The target was a cytochrome b5 heme-binding domain-containing protein from Bacillariophycidae.

Target sequence: MMPNPLSLISGKGELPEVEQLGTISLEELNQYHCNNPDRRCLCLFGKIYDVTAAVNSYGPEGAYKEYAGHDMTLTIGAHVTGDKWLDKFVKLDEKMHNSAKNWSEYYDTKYPVCGRLDKWDEDYESWPELTDEEKEQLKKGCCIM

Starting minibinder sequence: PLSREEQFRRFALFYPGWSEEEVRRIFEERLEPALPLLRNRDARPRAFVGIVPPGAADDATRYLGLA

Backbone model:
Amino acid sequence: MMPNPLSLISGKGELPEVEQLGTISLEELNQYHCNNPDRRCLCLFGKIYDVTAAVNSYGPEGAYKEYAGHDMTLTIGAHVTGDKWLDKFVKLDEKMHNSAKNWSEYYDTKYPVCGRLDKWDEDYESWPELTDEEKEQLKKGCCIM
Amino acid sequence: PLSREEQFRRFALFYPGWSEEEVRRIFEERLEPALPLLRNRDARPRAFVGIVPPGAADDATRYLGLA
């Protein structure tokens, strides 16, 4: 798999040290939403990224505020938007998995990792498949601007 | 400035494992219609929604030669 090209240009300087959360539940992750004054976080592939410093992106007025406090693995892998795709723990096909993995390399260079989501310690192969309706909705969402 | 084909080839690197036909469809249907908005820094994050992940808009704009 070729490296994400944005990882090469995002700056490879040291990321700040941040307080570590350890392994937390989805309910705990959801507390680190855009309106949390102390801390804001995202999850991708079970890694929790501290995005607190990026207030213009994930704070109360940020363009991406709805992502704070959520697992976004499906939204990134499927190239879609919408709250219904956040915190959605389903098996990804190879293309979605590779896209999400590719973007996780970018996130590794941009935001400090501060924890893990316990949901991702489950047996991934036991997760549900996307339904036929969900697959169709994802195709339509990928084409909508 | 990048040509349209050069922009496409850089854009395709965001979609590893996808066919050229699939990525060209996304390029034509999602990225190209958004181009007028991507030059405006205030509109840029929203214009990239569903095309690149959160937080990537400014880096993607520079990489694709759009600003």
């Amino acid at each position: 798999m070729m490296p994400n090209p944005l990882s090469l240009i995002s700056g490879k300087g040291e990321l700040p040290e941040v307080e570590q959360l350890g392994t937390i539940s989805l309910e705990e992750l959801n507390q680190y939403h855009c309106n949390n004054p102390d801390r804001r976080c995202l999850c991708l592939f079970g890694k929790i990224y501290d995005v607190t410093a990026a207030v213009n992106s994930y704070g109360p007025e940020g363009a991406y505020k709805e992502y704070a406090g959520h697992d976004m693995t499906l939204t990134i892998g499927a190239h879609v938007t919408g709250d219904k795709w956040l915190d959605k723990f389903v098996k990804l096909d190879e293309k979605m998995h590779n896209s999400a993995k590719n973007w996780s390399e970018y996130y590794d260079t941009k935001y400090p990792v501060c924890g893990r989501l316990d949901k991702w310690d489950e047996d991934y192969e036991s997760w549900p498949e996307l339904t036929d309706e969900e697959k169709e909705q994802l195709k339509k969402g990928c084409c909508i601007m | 400035p990048l040509s349209r084909e050069e922009q496409f080839r850089r854009f395709a690197l965001f979609y590893p494992g996808w066919s050229e036909e699939e990525v060209r469809r996304i390029f034509e249907e999602r990225l190209e219609p958004a181009l007028p908005l991507l030059r405006n820094r205030d509109a840029r994050p929203r214009a990239f929604v569903g095309i690149v992940p959160p937080g990537a808009a400014d880096d993607a704009t520079r990489y694709l030669g759009l600003a």

All structures and binding effects described here were predicted by computation, and none was measured.

The first design, Gly50Asp/Pro53Asp/Pro54Asp, had much weaker predicted binding than the starting binder. In the original binder loop, Pro53 rested against target Ile76, Trp103 and Tyr107, and Pro54 lay among target Tyr58, Tyr64 and Tyr67. The mutant could not be placed reliably. Burying carboxylates among these largely aromatic side chains was probably costly, and the starting binder remained the working design.

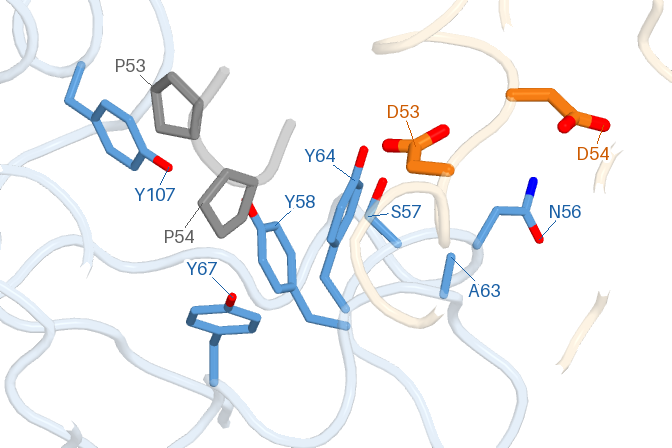
Pro54Asp and Pro53Asp, overlaid on the earlier pose near target Tyr58, Tyr64 and Tyr107, with old side chains gray, new ones orange and target residues blue. The close-ups each come from a single predicted structure, whose polar contacts are dashed; only those that persist from model to model count as bonds in the text.

Tyr15Phe/Glu22Met/Arg30Thr/Asp59Pro also made predicted binding much weaker. Binder Glu22 and Asp59 had formed salt bridges with target Lys95 and Lys110, respectively, and binder Arg30 had hydrogen-bonded to the target backbone at Cys142 and Ile144. No dependable complex emerged. All three charges were gone, and proline may also have disturbed the binder's fourth helix.

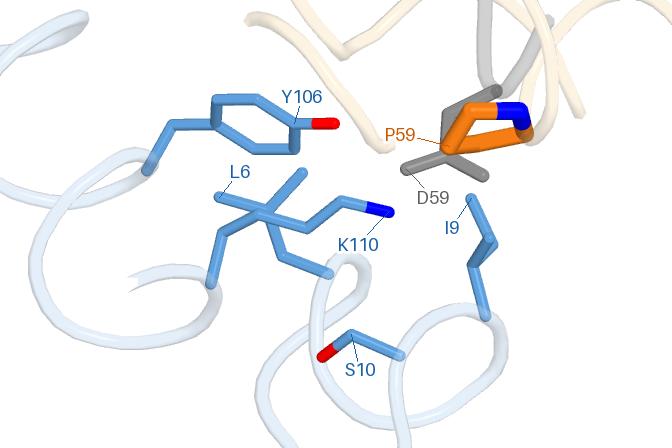
Asp59Pro beside target Leu6, Tyr106 and Lys110.

With Pro16Arg/Ala57Leu/Asp59Val, predicted binding was weaker. Binder Pro16 had touched target Asn102, while binder Asp59 had supplemented its salt bridge with a hydrogen bond to target Tyr106. A valine side chain can make neither polar interaction, a plausible cause of the loss, although the new arrangement was uncertain.

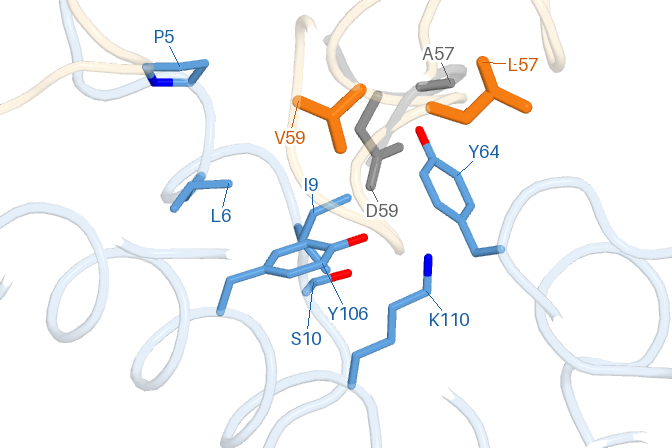
Asp59Val and Ala57Leu near target Tyr64, Tyr106 and Lys110.

Predicted binding was far weaker for Phe14Lys/Ala34Tyr/Ile51Met/Pro54Phe. Phe14, in the binder's first helix, had occupied a hydrophobic patch formed by target Pro5, Leu6 and Trp103. Lysine presumably suited that patch poorly, and phenylalanine may have been too large for the site of binder Pro54, but there was no trustworthy pose to confirm either idea.

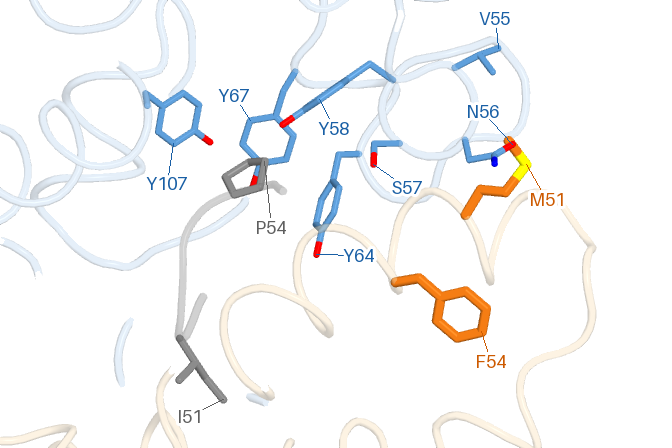
Pro54Phe and Ile51Met, superimposed on the earlier pose, with target Tyr58, Tyr64 and Tyr67.

Arg46Pro/Ala47Lys/Gly55Asn likewise gave much weaker predicted binding. The backbone of binder Gly55 had hydrogen-bonded to target Tyr106 and Lys110, whereas the mutant's contacts could not be assigned. Glycine may have allowed a close approach that asparagine hindered, or the new proline may have distorted the binder's third helix.

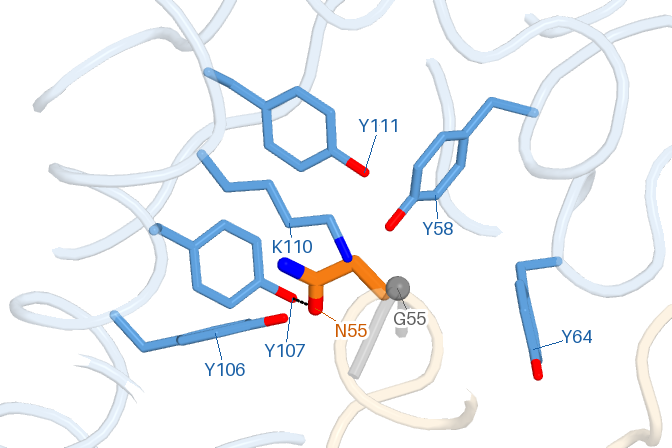
Gly55Asn among target Tyr106, Tyr107 and Lys110.

Gln7Met/Tyr15Arg/Pro45Gln made predicted binding much stronger. In the binder's third helix, Pro45 had contacted target Ala63 and Tyr64. Glutamine kept both neighbors and exchanged a backbone hydrogen bond to Tyr64 for a hydrogen bond to target Ser57. Binder Arg15 lay against target His79 as the tyrosine had, and position 7 made no lasting contact in either form. Elsewhere, the backbone of binder Phe14 gained a hydrogen bond to target Trp103. The new polar contacts may have helped, but no mutation was tested alone. All three entered the working design.

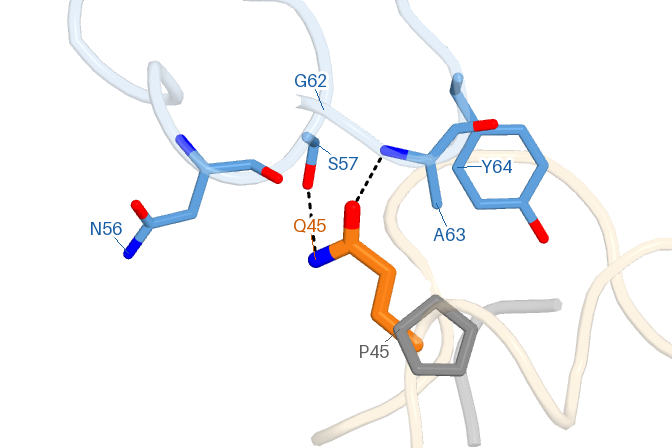
Pro45Gln beside target Ser57, Ala63 and Tyr64.

Arg15Tyr/Gln45Pro/Tyr63Ser gave stronger predicted binding again. Binder Tyr15 still met target His79, but the restored Pro45 lacked the bond to target Ser57, and binder Ser63 gave up most of the tyrosine's contact with target Pro5, Leu6 and Ile9. Binder Pro16 took over contact with Pro5 and Leu6 as binder Phe14 turned to Ile9. These exchanges did not clearly explain the gain. The new working design differed from the start only by Gln7Met/Tyr63Ser.

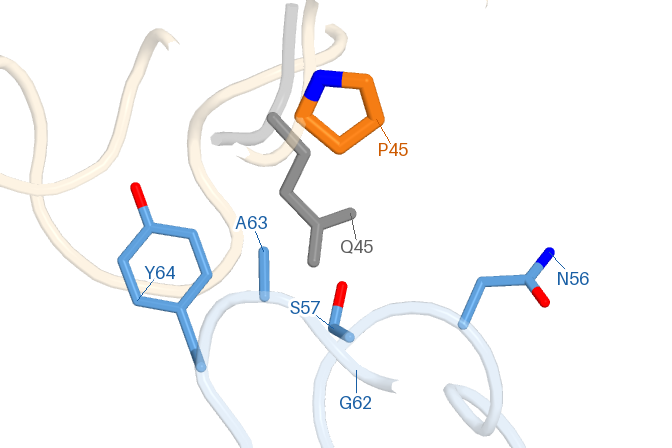
Gln45Pro beside target Ser57, Ala63 and Tyr64.

For Leu13Val/Tyr15Arg/Asp42Ala/Pro45Gln, predicted binding was weaker. In the binder's first helix, Leu13 had touched target Leu8, while the shorter valine met target Pro5 and Leu6 instead. Binder Arg15 and Gln45 formed hydrogen bonds to target His79 and Ser57, respectively, and binder Trp18 lost contact with target Ala78. Altered nonpolar packing may have outweighed the added bonds.

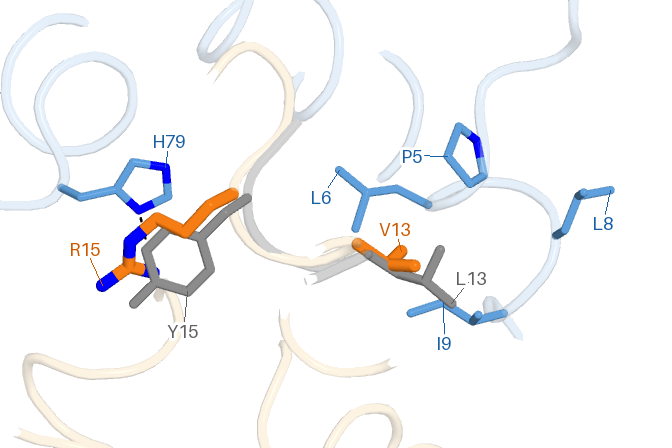
Leu13Val and Tyr15Arg with target Pro5, Leu6, Leu8 and His79.

Tyr15Arg/Arg41Glu/Pro45Gln left predicted binding much weaker. Binder Arg15 again hydrogen-bonded to target His79, but neither Glu41 nor Gln45 engaged the target consistently, and binder Gly55 lost its backbone bond to target Tyr106. That loss may have mattered. Since Tyr15Arg/Pro45Gln had earlier accompanied a large gain, the pair's effect seemed to depend on the surrounding sequence.

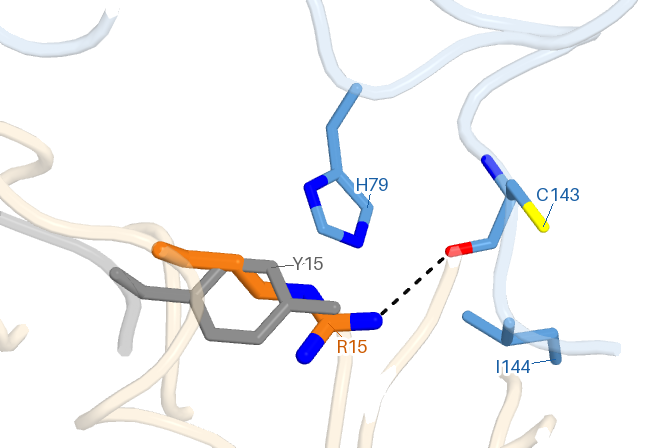
Tyr15Arg near target His79, Cys143 and Ile144.

Much weaker predicted binding followed Arg30Glu/Pro53Ile/Ala56Thr. From the binder's second helix, Arg30 had hydrogen-bonded to the backbone of target Gly141, Cys142 and Cys143, and glutamate cannot replace it as a donor to carbonyls. Binder Pro53 and Ala56 had both sat against target Trp103, where branched replacements may have fitted badly. The mutant's position was unresolved.

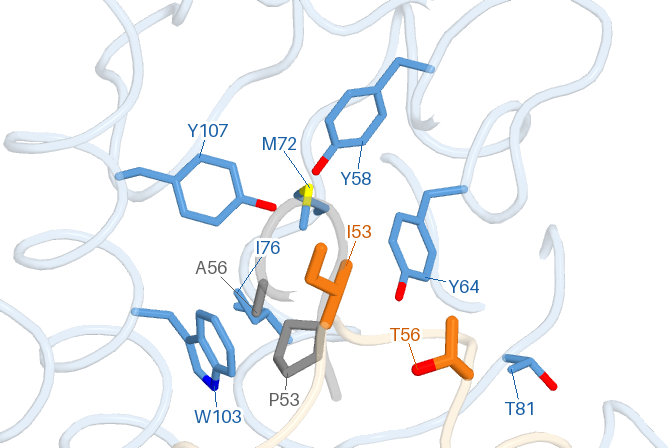
Pro53Ile and Ala56Thr near target Ile76, Trp103 and Tyr107.

Phe14Val/Arg30Phe/Ala56Arg was also predicted to bind much more weakly, and it yielded no reliable complex. It removed the binder ring that had met target Ile9 and Trp103, along with the hydrogen-bond donors of binder Arg30. It also put a long, charged side chain where alanine had fitted against target Trp103 and Tyr106. Any of these could have contributed.

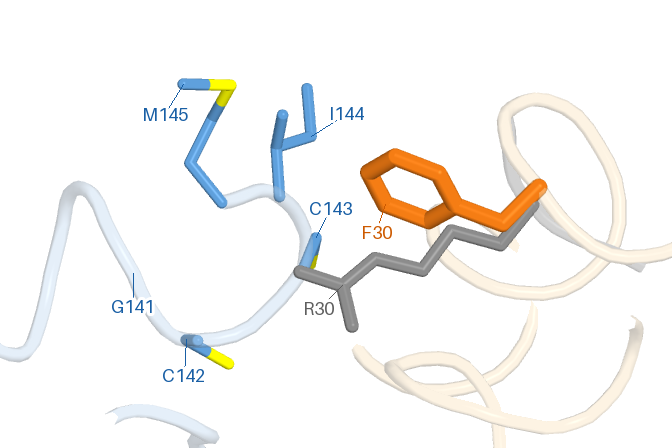
Arg30Phe, overlaid on the earlier pose, beside target Gly141 through Met145.

With Leu13Ile/Arg41Glu/Pro45Gln/Ser63Tyr, predicted binding became stronger. Binder Ile13 reached target Pro5 and Ile9 as well as Leu8, and the restored binder Tyr63 lay against target Leu8 and Ile9. Binder Glu41 had no persistent partner, and Gln45 only grazed target Ala63. The binder's Phe14 gained a backbone bond to target Trp103, and its Pro54 reached target Ile76. Fuller coverage of the target's hydrophobic N-terminal helix was a plausible explanation, though the mutations were not separated. All four were carried into the working design.

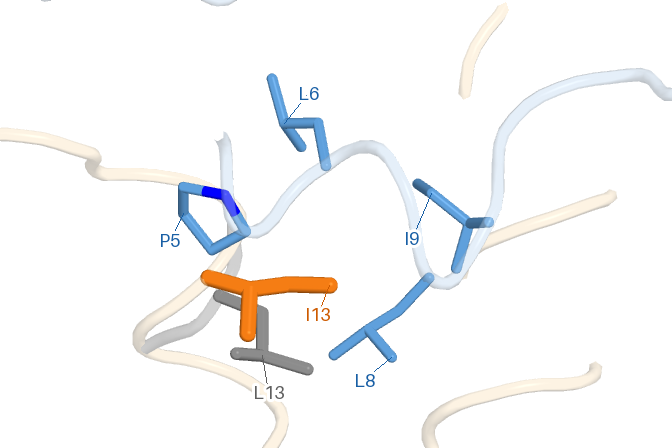
Leu13Ile against target Pro5, Leu6, Leu8 and Ile9.

Trp18Tyr/Ala56Leu/Gly65Glu produced much weaker predicted binding. In the loop after the binder's first helix, Tyr18 kept the tryptophan's contacts with target His79 and Lys95 but traded target Cys142 for Ile144. Binder Leu56 lost the alanine's contact with target Trp103 and only brushed Tyr106 and Ile9, while binder Glu65 stayed clear of the interface. The whole binder shifted, perhaps to accommodate the changes in side-chain size.

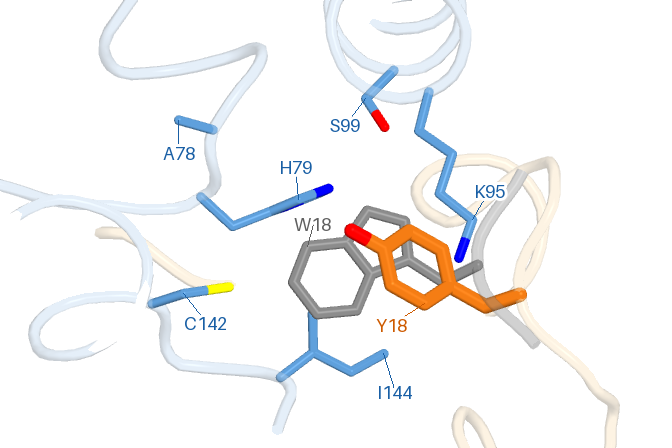
Trp18Tyr among target His79, Lys95, Cys142 and Ile144.

Predicted binding was far weaker with Ile13Tyr/Tyr15Leu/Pro53Trp, for which no convincing pose was found. Binder Ile13 had fitted against the target's N-terminal helix, Tyr15 against target His79, and Pro53 against target Ile76 and Trp103. Large aromatic rings at binder positions 13 and 53 may have overfilled sites suited to compact residues.

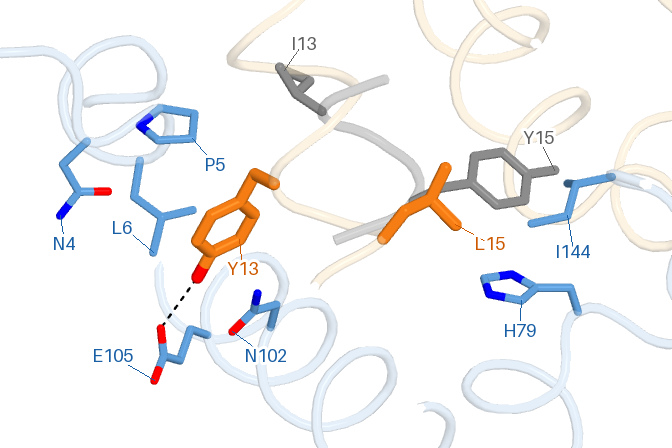
Ile13Tyr and Tyr15Leu near target Pro5, Leu6 and His79.

Ile13Phe/Tyr15Trp/Ile26Gly greatly weakened predicted binding as well. Binder Phe13 retained only target Pro5, and its neighbor Phe14 lost both the contact with target Ile9 and the bond to target Trp103. Binder Trp15 extended beyond target His79 to Cys143 and Ile144, apparently without compensating. Binder position 26 had little target contact either way, but glycine may have destabilized the second helix.

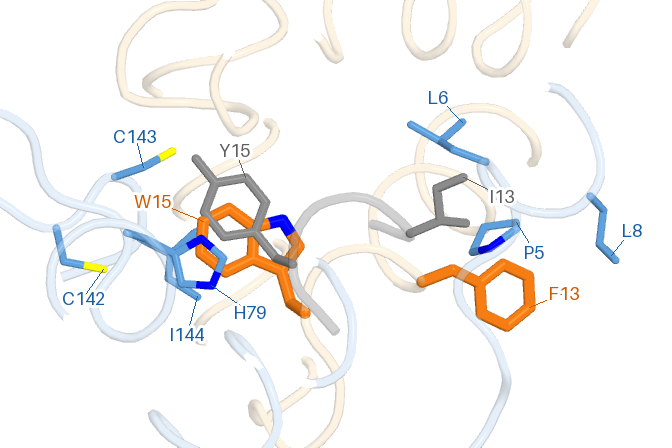
Ile13Phe and Tyr15Trp with target Pro5, His79, Cys143 and Ile144.

For Trp18Tyr/Arg30Tyr/Phe48Gln, predicted binding was much weaker. Binder Tyr30 lay against target Cys143 and Ile144 without the arginine's hydrogen bonds, and binder Tyr18 kept only target Lys95. Although binder Gln48 gained a bond to the backbone of target Ala63, the binder moved and its Ile13 parted from target Leu8 and Ile9. The local gain seemingly could not offset losses across the interface.

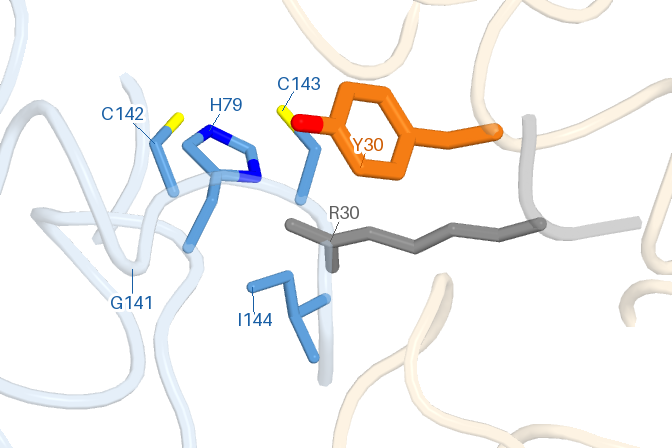
Arg30Tyr beside target Gly141, Cys142, Cys143 and Ile144.

Gly17Tyr/Arg25Gly/Glu29Asn/Ala56Leu resulted in much weaker predicted binding. Binder Tyr17 added contacts with target Asn98, Ser99 and Asn102, and binder Leu56 this time stayed against target Trp103 and Tyr106. However, the backbones of binder Phe14 and Pro16 lost their bonds to target Trp103 and Ser99, respectively. Removing a loop glycine and introducing a helical one may have disturbed the binder's shape.

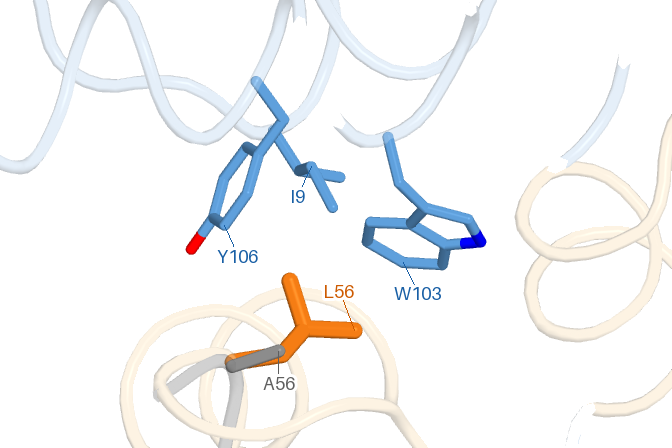
Ala56Leu near target Ile9, Trp103 and Tyr106.

Arg30Met/Gln45Met/Pro54Val/Tyr63Ala gave far weaker predicted binding and an uncertain placement. Methionine could not reproduce the bonds from binder Arg30 to target Gly141 and Cys142, and alanine lacked the ring that had covered target Leu8 and Ile9. Valine also removed the rigidity of binder Pro54, which had probably helped present its backbone to target Tyr107.

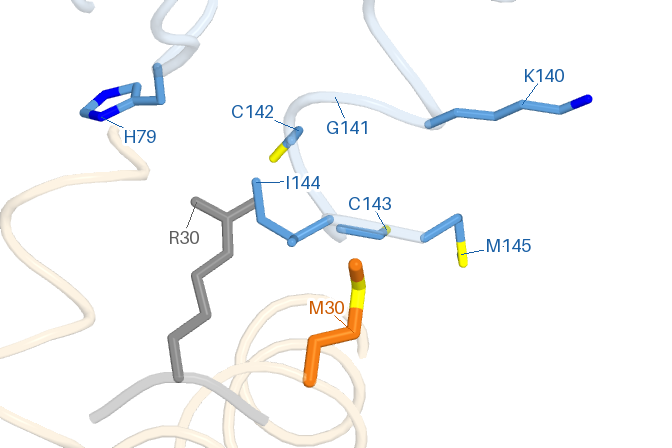
Arg30Met, superimposed on the earlier pose, near target Gly141, Cys142 and Cys143.

With Phe14Tyr/Tyr15Ser/Glu22Asp/Pro54Leu, predicted binding was again much weaker, and the new contacts could not be established. The design added a hydroxyl near target Ile9 and Trp103, removed the ring beside target His79, and shortened the acid paired with target Lys95. It also replaced the proline among the target's tyrosines, so several modest mismatches may have accumulated.

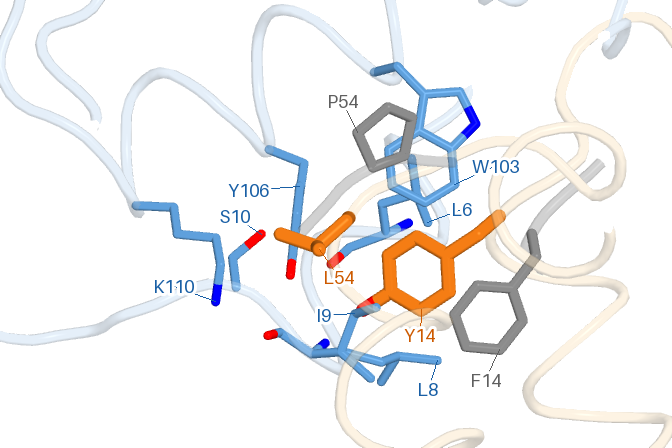
Pro54Leu and Phe14Tyr, overlaid on the earlier pose, with target Ile9, Trp103 and Tyr106.

The best design overall was therefore the one produced by Leu13Ile/Arg41Glu/Pro45Gln/Ser63Tyr. It differed from the starting binder by Gln7Met/Leu13Ile/Arg41Glu/Pro45Gln, and it had much stronger predicted binding and a confidently modelled interface.

Final sequence: PLSREEMFRRFAIFYPGWSEEEVRRIFEERLEPALPLLRNEDARQRAFVGIVPPGAADDATRYLGLA

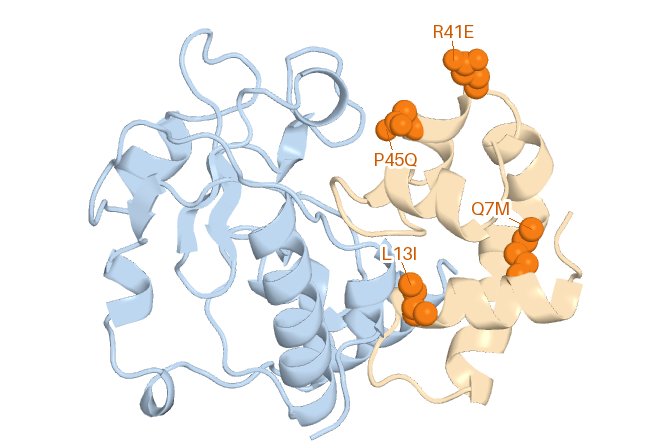
The final complex, with the target pale blue, the binder pale orange and side chains that differ from the start shown as orange spheres.

The predictions favored a binder that met the target's aromatic surface with compact residues. Binder Pro53, Pro54, Gly55 and Ala56 fitted around target Tyr58, Tyr64, Trp103, Tyr106 and Tyr107, partly through backbone hydrogen bonds. The target's N-terminal helix was best served by hydrophobic cover from binder Ile13, Phe14 and Tyr63, although serine was tolerated at 63. Binder Tyr15 and Trp18 supplied rings beside target His79, and binder Pro16 lay against target Asn102 and Trp103. The favored polar anchors were acids at binder positions 22 and 59, facing target Lys95 and Lys110, and arginine at 30, donating to the target's C-terminal backbone. Binder Met7, Glu41 and Gln45 were retained, but their final contacts suggested no clear role.

The predictions disfavored designs that put charge or bulk into binder positions 53 to 56, placed aromatic rings at 13, or replaced Phe14, Trp18, Arg30 or Asp59. Because mutations always came in groups, these preferences were inferences from recurring patterns. Taken together, they favored preserving the central packing and polar anchors over adding contacts at their expense.